The target is a BON domain-containing protein from an Acidobacteriota bacterium, possibly a single domain of it: MKNFRLYPLAYLITFRCYAASPVSGEQMPSIHKRDSVKLDKLQRVVVEAAIRVTCGKFGWNLHAVNVQTVRISAVVIGACKAGTIVDALKTSAERRLRQTDCWTSQYSPWSERDSKRNLWTPAGVRGAIDQLTK

The starting binder is a nanobody: QVQLQESGGGLVQAGGSLRLSCAASGTIDRIYYMGWYRQAPGKEREFVAAITEEGDTSYADSVKGRFTISRDNAKNTVYLQMNSLKPEDTAVYYCAVVVYLRGGNDAYEYWGQGTQVTVSS

Backbone model:
């Protein structure tokens, strides 16, 4: 077993805004019903800035970030687990949205789902960066 | 590095107006957004207003319709026009910016030293 690479070269992290699911109306009482979240222009600026500030704070190298209306993706280098990174990014982005009054709901703007892909090779990292910068 | 200089505070009668300015200087490549926060004695700092590079704005409910944030992109300067001032607007007002520095990949948050606004009844 090789021991000189404990973590991948980078992670491709994606998380999404909350999406309402009308598949079963009876399973979602009206008092718990929420609209799907879509980020407007100001919110997208705030979220991108939060991600960059957070990566700088933790010493994580952010190689690419793409903030869309319902999807946020980033290529991040850090000597820690991908779950730690995605949780920090989601938390920091929500906090900064609240700090600028861009998000006033009691609920998180984020879906519970996220994806984390390990990037073990330089070619994989370059490919992921290219994917986000198209 | 970035330095912020606030100006325009002072003492004003209720119903009056003041205009705050905040100029950012240093090795700035891009400003994500600039904003104003305020802190009254014994209270936590609260958001007042923010503006993005492209001119999108956000305001706290307590100031909406009375305060207007604007910016001069060429001068990296943000302004806060405060009209119909009330005694409860009395606070130290802080400028904050989130910027991209020349030669870096990360964004940074910088704060001004604060300027006192006092509204007498």
């Amino acid at each position: 077993m090789k021991n000189f690479r404990l973590y991948p070269l980078a992670y491709l992290i994606t998380f999404r805004c909350y999406a309402a699911s009308p598949v079963s109306g009876e399973q979602m009482p009206s008092i718990h019903k929420r609209d799907s979240v879509k980020l407007d222009k100001l919110q997208r600026v705030v979220v991108e800035a939060a991600i960059r500030v957070t990566c700088g704070k933790f010493g994580w190298n952010l190689h690419a970030v793409n903030v869309q209306t319902v999807r946020i993706s980033a290529v991040v280098i850090g000597a820690c687990k991908a779950g730690t990174i995605v949780d920090a990014l989601k938390t920091s982005a929500e906090r900064r949205l609240r700090q600028t009054d861009c998000w006033t709901s009691q609920y998180s703007p984020w879906s519970e789902r996220d994806s984390k892909r390990n990037l073990w090779t330089p070619a994989g990292v370059r490919g992921a960066i290219d994917q986000l910068t198209k | 590095q970035v330095q912020l200089q606030e100006s325009g505070g002072g003492l004003v009668q209720a119903g009056g107006s003041l205009r705050l300015s905040c100029a950012a200087s240093g090795t700035i490549d891009r400003i994500y957004y600039m904003g104003w926060y305020r802190q009254a004695p014994g209270k936590e700092r609260e958001f007042v207003a923010a503006i993005t590079e492209e001119g999108d704005t956000s305001y706290a409910d307590s100031v909406k319709g009375r305060f207007t944030i604007s910016r001069d992109n060429a001068k990296n300067t943000v302004y806060l026009q405060m009209n119909s001032l009330k005694p409860e607007d009395t606070a130290v007002y802080y400028c904050a910016v989130v910027v991209y520095l020349r030669g870096g990949n990360d964004a940074y948050e910088y704060w001004g030293q604060g300027t006192q606004v006092t509204v007498s009844s």

Residues are numbered sequentially along each chain, not by an antibody scheme. All structures here are modeled, so every effect on binding is a prediction rather than a measurement.

The site is largely helical. One stretch of the target presents nonpolar Leu42, Val45, Val46 and Ala49 among charged Lys41, Glu48 and Arg52, and another supplies Arg96, Gln99 and Thr100. The nanobody's CDR1 spans both, CDR2 lies toward Lys41, and CDR3 reaches Arg52, Gly56 and Arg96. Each trial modifies the best design so far, called the incumbent.

Trial 1 makes two swaps in CDR3, Y100L and D106N. The binder's Tyr100 grazes target Arg52, and Asp106 rests against target Gly56. Predicted affinity rises sharply, and both swaps are carried forward. Leu100 and Asn106 keep the same contacts, which therefore do not explain the gain. Removing a charge beside Gly56 may help, but neither swap can be credited alone.

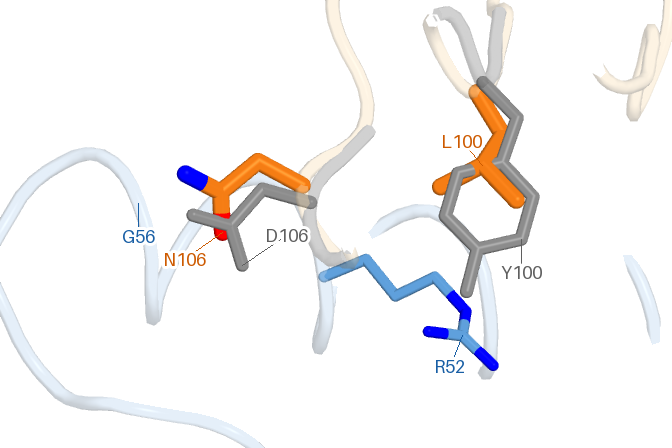
Y100L and D106N near target Arg52 and Gly56, with old side chains in gray, new ones in orange and target residues in blue. Here and below, any dashes link polar atoms that lie close in one sampled model; a bond that most other predictions lack is treated as absent in the text.

Trial 2 combines T57G and N105D. Thr57, in CDR2, lightly touches target Leu42. Asn105, in CDR3, hydrogen-bonds to the backbone of target Leu62 and, through its own backbone, to Arg52. Predicted binding is essentially unchanged, and the incumbent stays. Gly57 remains near Leu42, while Asp105 keeps only the Arg52 bond. The Leu62 bond seems dispensable, unless the swaps offset each other.

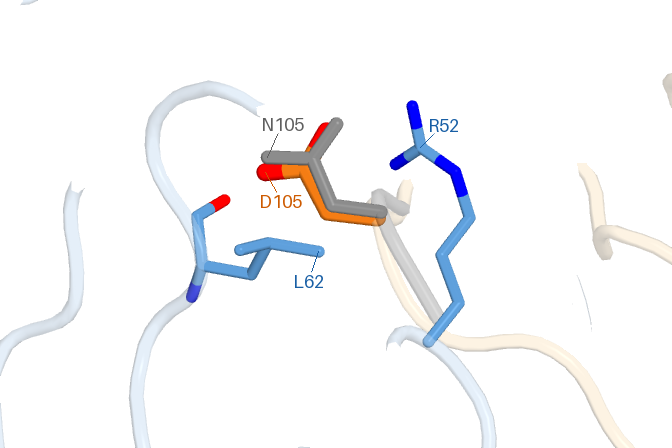
N105D with target Arg52 and Leu62.

Trial 3 pairs Y32D with Y108F. In CDR1, Tyr32 lies across target Val45, Glu48, Ala49 and Arg52, hydrogen-bonding to both charged residues. Tyr108, in CDR3, brushes target Val53. The variant is predicted to bind more weakly and is set aside. Phe108 still brushes Val53, but Asp32 reaches only Ala49, and the binder's Arg30 now sits near the like charge of Arg52. Losing the ring's broad coverage is the likelier cause.

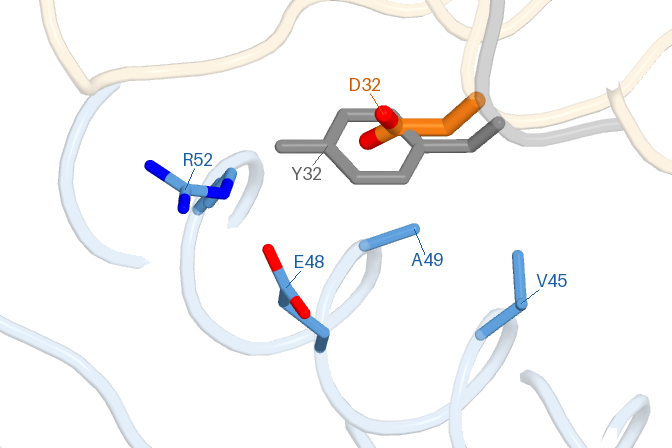
Y32D with target Val45, Glu48, Ala49 and Arg52.

Trial 4 tests S58D with Y108L. Ser58, in CDR2, makes slight contact with target Leu42, Thr100, Asp101 and Cys102, while Tyr108 skims Val53. The pair is predicted to be strongly deleterious and is dropped. The model cannot place this binder reliably, so its contacts are unknown. A carboxylate near Asp101 could be repelled, though the lost ring at 108 may also matter.

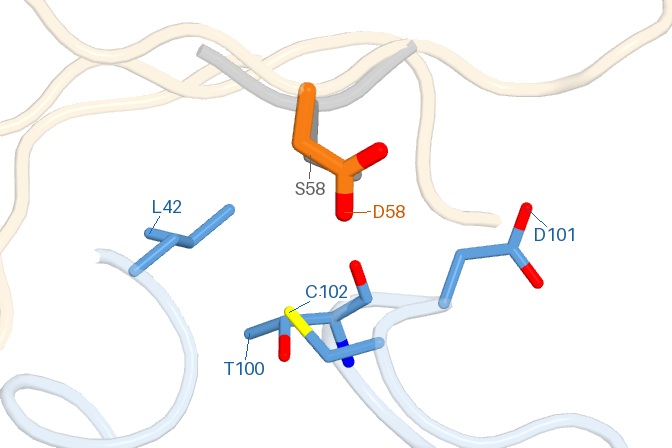
S58D, laid onto the incumbent's pose, with target Leu42, Thr100, Asp101 and Cys102.

Trial 5 brings together Y32M and V98A. Tyr32 covers the target helix from Val45 to Arg52, and Val98, in CDR3, sits at the edge of contact with target Ala49, Val53 and Arg96. Predicted affinity falls, so the incumbent holds. Met32 still meets Glu48, Ala49 and Arg52, but loses Val45 and the tyrosine's hydrogen bonds. Ala98 stays near only Ala49. Either change could be responsible.

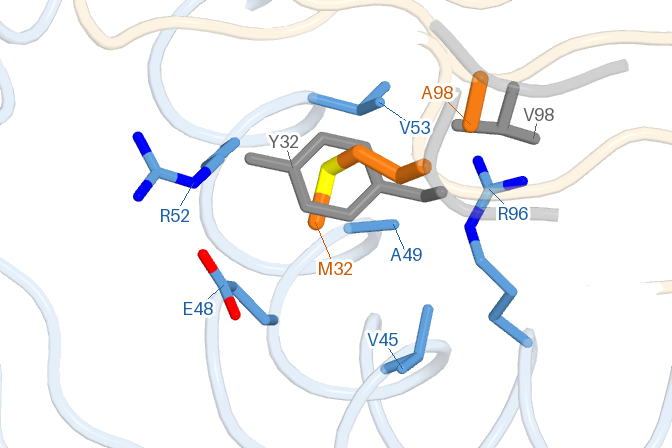
Y32M and V98A with target Val45, Glu48, Ala49, Arg52, Val53 and Arg96.

Trial 6 makes V98A alone, shortening the side chain that borders target Ala49, Val53 and Arg96. Predicted binding is greatly reduced, and the swap is discarded. Ala98 again keeps only a faint contact with Ala49. Valine may fill a small space or support the shape of CDR3. The contacts do not reveal why the loss was milder alongside Met32.

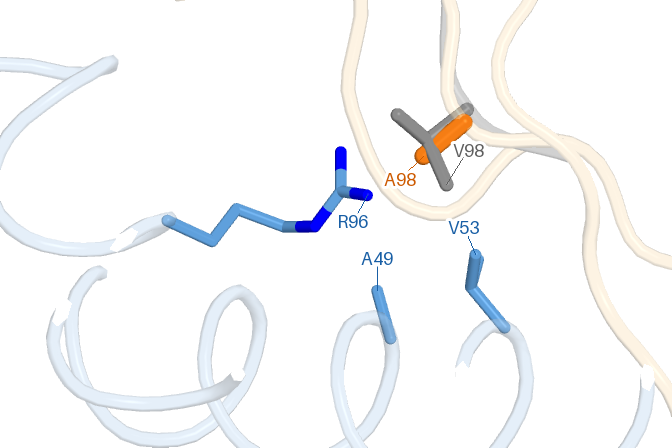
V98A with target Ala49, Val53 and Arg96.

Trial 7 introduces N105W and A107W in CDR3. Asn105 bonds to target Arg52 and Leu62, and Ala107 nestles against Arg52. Predicted affinity falls steeply, and neither swap is kept. No dependable pose emerges. Two large indole rings may be too much for a loop lying this close to the target, although their effects cannot be separated.

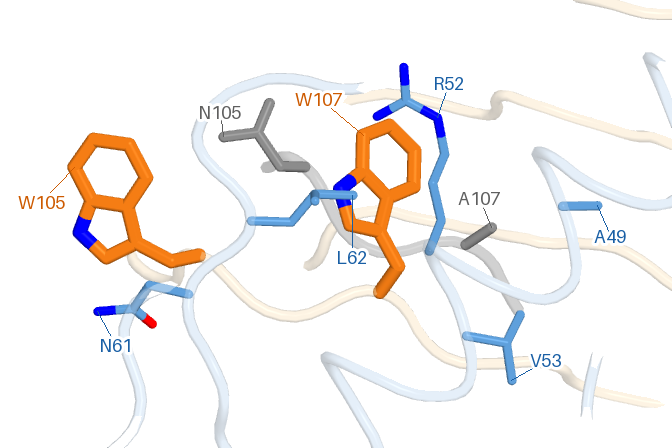
N105W and A107W with target Ala49, Arg52, Val53, Asn61 and Leu62.

Trial 8 applies E109M to the CDR3 glutamate that forms a salt bridge with target Arg96. The swap is predicted to be about neutral and is not adopted. Met109 only grazes Arg96, and the binder's Tyr33 also loses its hydrogen bond to that arginine. These polar links apparently add little, perhaps because pairing the groups only just repays the cost of taking them out of water.

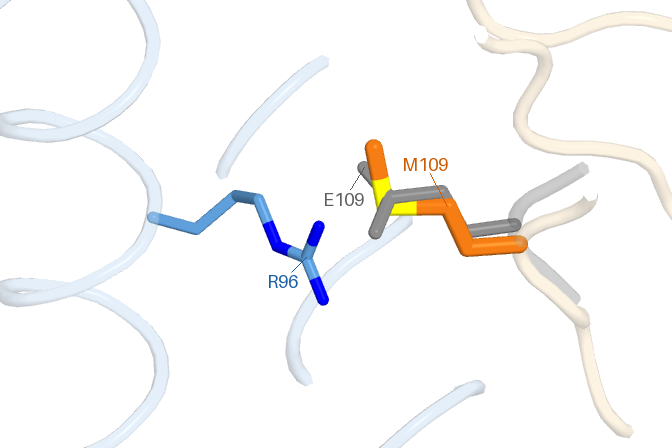
E109M with target Arg96.

Trial 9 makes the CDR1 swap Y33Q. Tyr33 presses against target Val46, Ala49 and Thr100 and hydrogen-bonds to Arg96. The variant is predicted to bind far more weakly and is rejected. Its position on the target is uncertain. Glutamine can form hydrogen bonds, but probably cannot replace a flat ring that joins the two helical stretches.

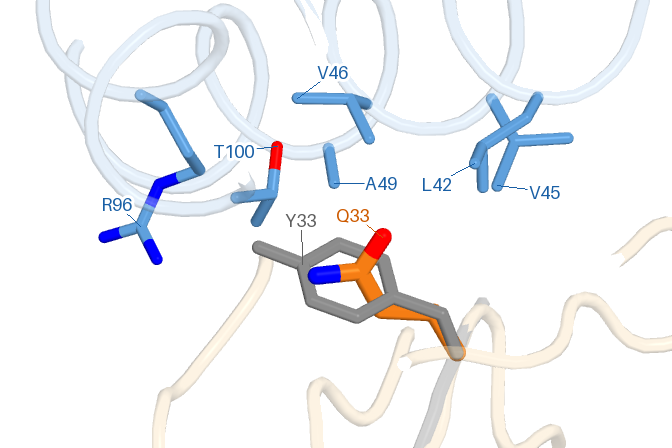
Y33Q, laid onto the incumbent's pose, with target Leu42, Val45, Val46, Ala49, Arg96 and Thr100.

Trial 10 tries Y33S, at the same ring beside target Val46, Ala49, Arg96 and Thr100. Predicted binding is severely reduced, and Tyr33 stays. Again the model settles on no trustworthy pose. Serine offers a hydroxyl without the ring's reach or surface. Since trial 8 lost the Arg96 bond at little predicted cost, the ring's packing is probably what counts.

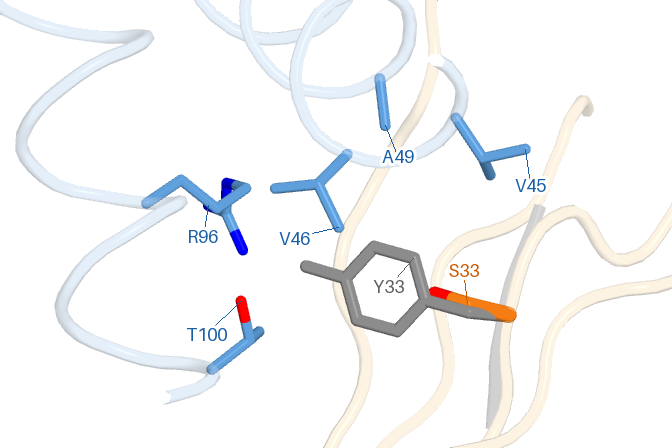
Y33S, laid onto the incumbent's pose, with target Val45, Val46, Ala49, Arg96 and Thr100.

Trial 11 uses A107F to enlarge the methyl group lying against target Arg52. This is predicted to be highly deleterious, leaving the incumbent in place. The complex cannot be modeled with confidence. Phenylalanine presumably does not fit so close to the helix, and similar crowding by Trp107 could account for trial 7.

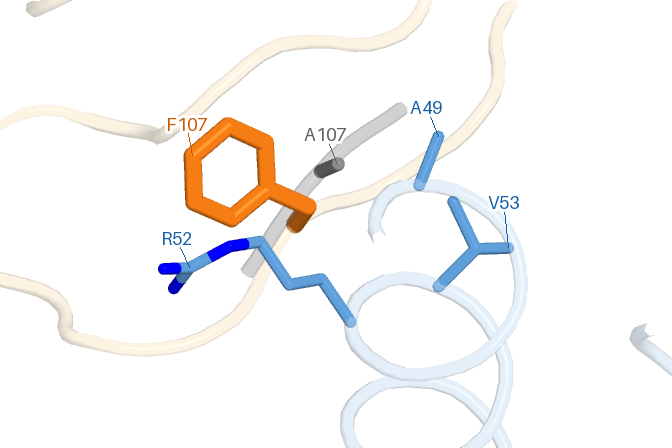
A107F with target Ala49, Arg52 and Val53.

Trial 12 makes T52R in CDR2, where the binder's Thr52 sits against target Leu42 and Val45. Predicted affinity drops a long way, and the threonine is retained. The new arginine touches Leu42 and bonds to the backbone of target Thr100, and binder Asn106 gains contacts with Cys55 and Trp60. However, Tyr32 loses target Val45, Tyr33 loses Val46, and Asp56 loses Lys41. The long, charged side chain seems to shift the binder off the nonpolar patch.

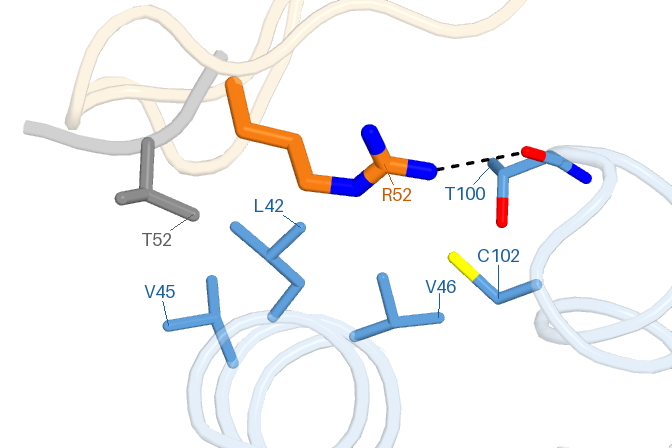
T52R with target Leu42, Val45, Val46, Thr100 and Cys102.

Trial 13 combines S58L and L100K. Ser58 lies loosely beside target Leu42 and residues 100 to 102, and the binder's Leu100 just reaches target Arg52. The variant is predicted to bind much more weakly and goes no further. Leu58 packs against Leu42 and Thr100, but binder Thr52 loses Leu42 and Tyr32 loses its bond to Glu48. Lys100 makes no lasting contact, and binder Arg30 approaches target Arg52. Crowding at 58, added positive charge near Arg52, or both may be at fault.

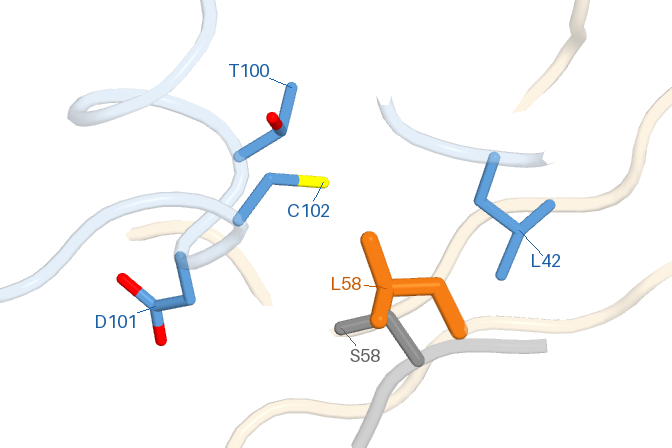
S58L with target Leu42, Thr100, Asp101 and Cys102.

Trial 14 tests E54W in CDR2, where Glu54 forms a salt bridge with target Lys41. Predicted binding is improved, and this variant becomes the incumbent. Trp54 lies against Lys41, as an aromatic ring can along a lysine's hydrocarbon stem. The gain could come from that packing or from removing a charge close to the binder's own Asp56.

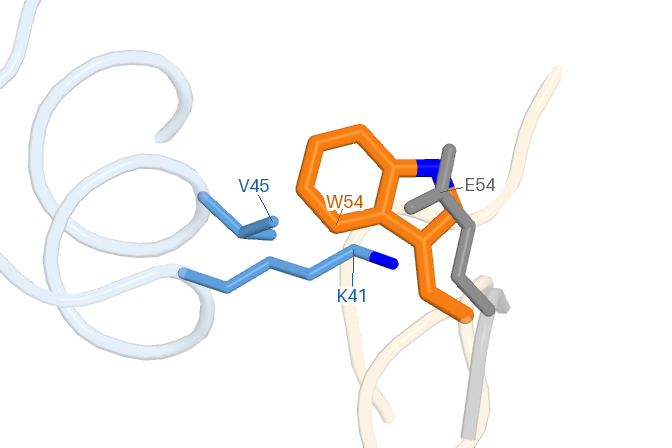
E54W with target Lys41 and Val45.

Trial 15 makes N106E, at the CDR3 residue resting on target Gly56. Predicted affinity falls sharply, so Asn106 is kept. Glu106 touches Cys55 as well as Gly56, yet it forms no salt bridge. A negative charge may be costly against this uncharged surface, which would also fit the gain when Asp106 was replaced in trial 1.

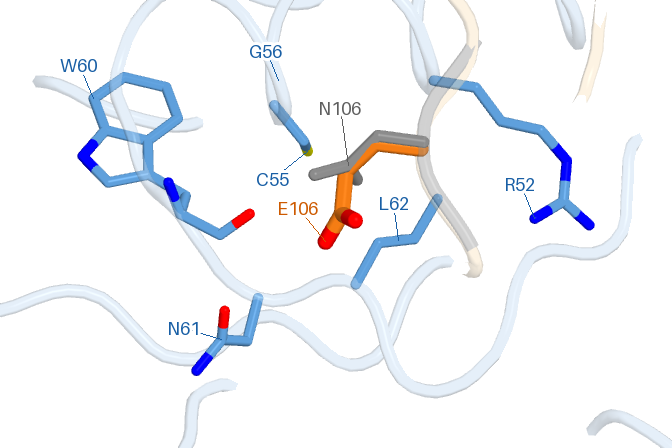
N106E with target Arg52, Cys55, Gly56, Trp60, Asn61 and Leu62.

Trial 16 pairs W54G with N106Y. Trp54 leans on target Lys41, and Asn106 on target Gly56. The combination is predicted to be beneficial, and both swaps are kept. Gly54 has no persistent target contact. Tyr106 spreads over Cys55, Gly56 and Trp60, hydrogen-bonding to Asn61 and the backbone of Trp60. These contacts are a plausible source of the gain, though the swaps are not tested separately. The ring at 54 appears not to be essential.

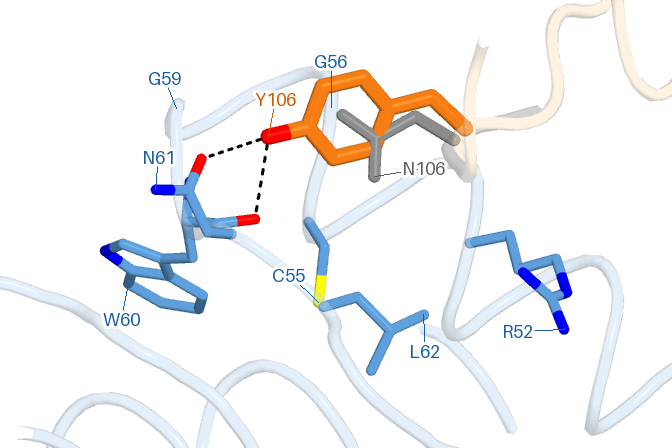
N106Y with target Arg52, Cys55, Gly56, Gly59, Trp60, Asn61 and Leu62.

This variant is the best design overall. It differs from the start by E54G, Y100L and D106Y, has a confidently modeled interface, and is predicted to bind far more tightly.

Its sequence is: QVQLQESGGGLVQAGGSLRLSCAASGTIDRIYYMGWYRQAPGKEREFVAAITEGGDTSYADSVKGRFTISRDNAKNTVYLQMNSLKPEDTAVYYCAVVVLLRGGNYAYEYWGQGTQVTVSS

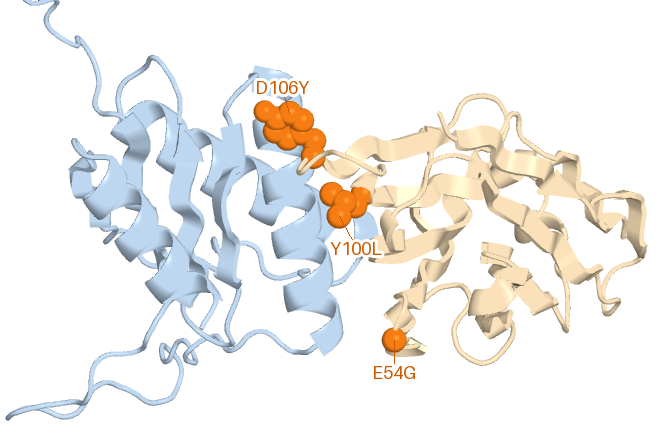
The final complex, with the target in pale blue, the binder in pale orange and side chains that differ from the start as orange spheres.

For this target, the predictions favor aromatic packing on the helices, with binder Tyr32 along Val45, Glu48, Ala49 and Arg52, and Tyr33 against Val46, Arg96 and Thr100. They also favor an uncharged residue at binder position 106, with tyrosine reaching target Cys55, Trp60 and Asn61 in the best design. Compact residues suit the places between: Thr52 on target Leu42 and Val45, Val98 near Ala49, Ala107 against Arg52, and probably Ser58. The framework's Tyr37 and Phe47, never varied, hold the edge at target Gln99 to Asp101.

The salt bridges from binder positions 54 and 109 appear optional. The predictions argue against small polar replacements for the CDR1 tyrosines, shrinking Val98, arginine at 52, bulky rings at 107 and negative charge at 106. An added contact is not expected to help if it displaces the existing packing or brings an unpaired charge.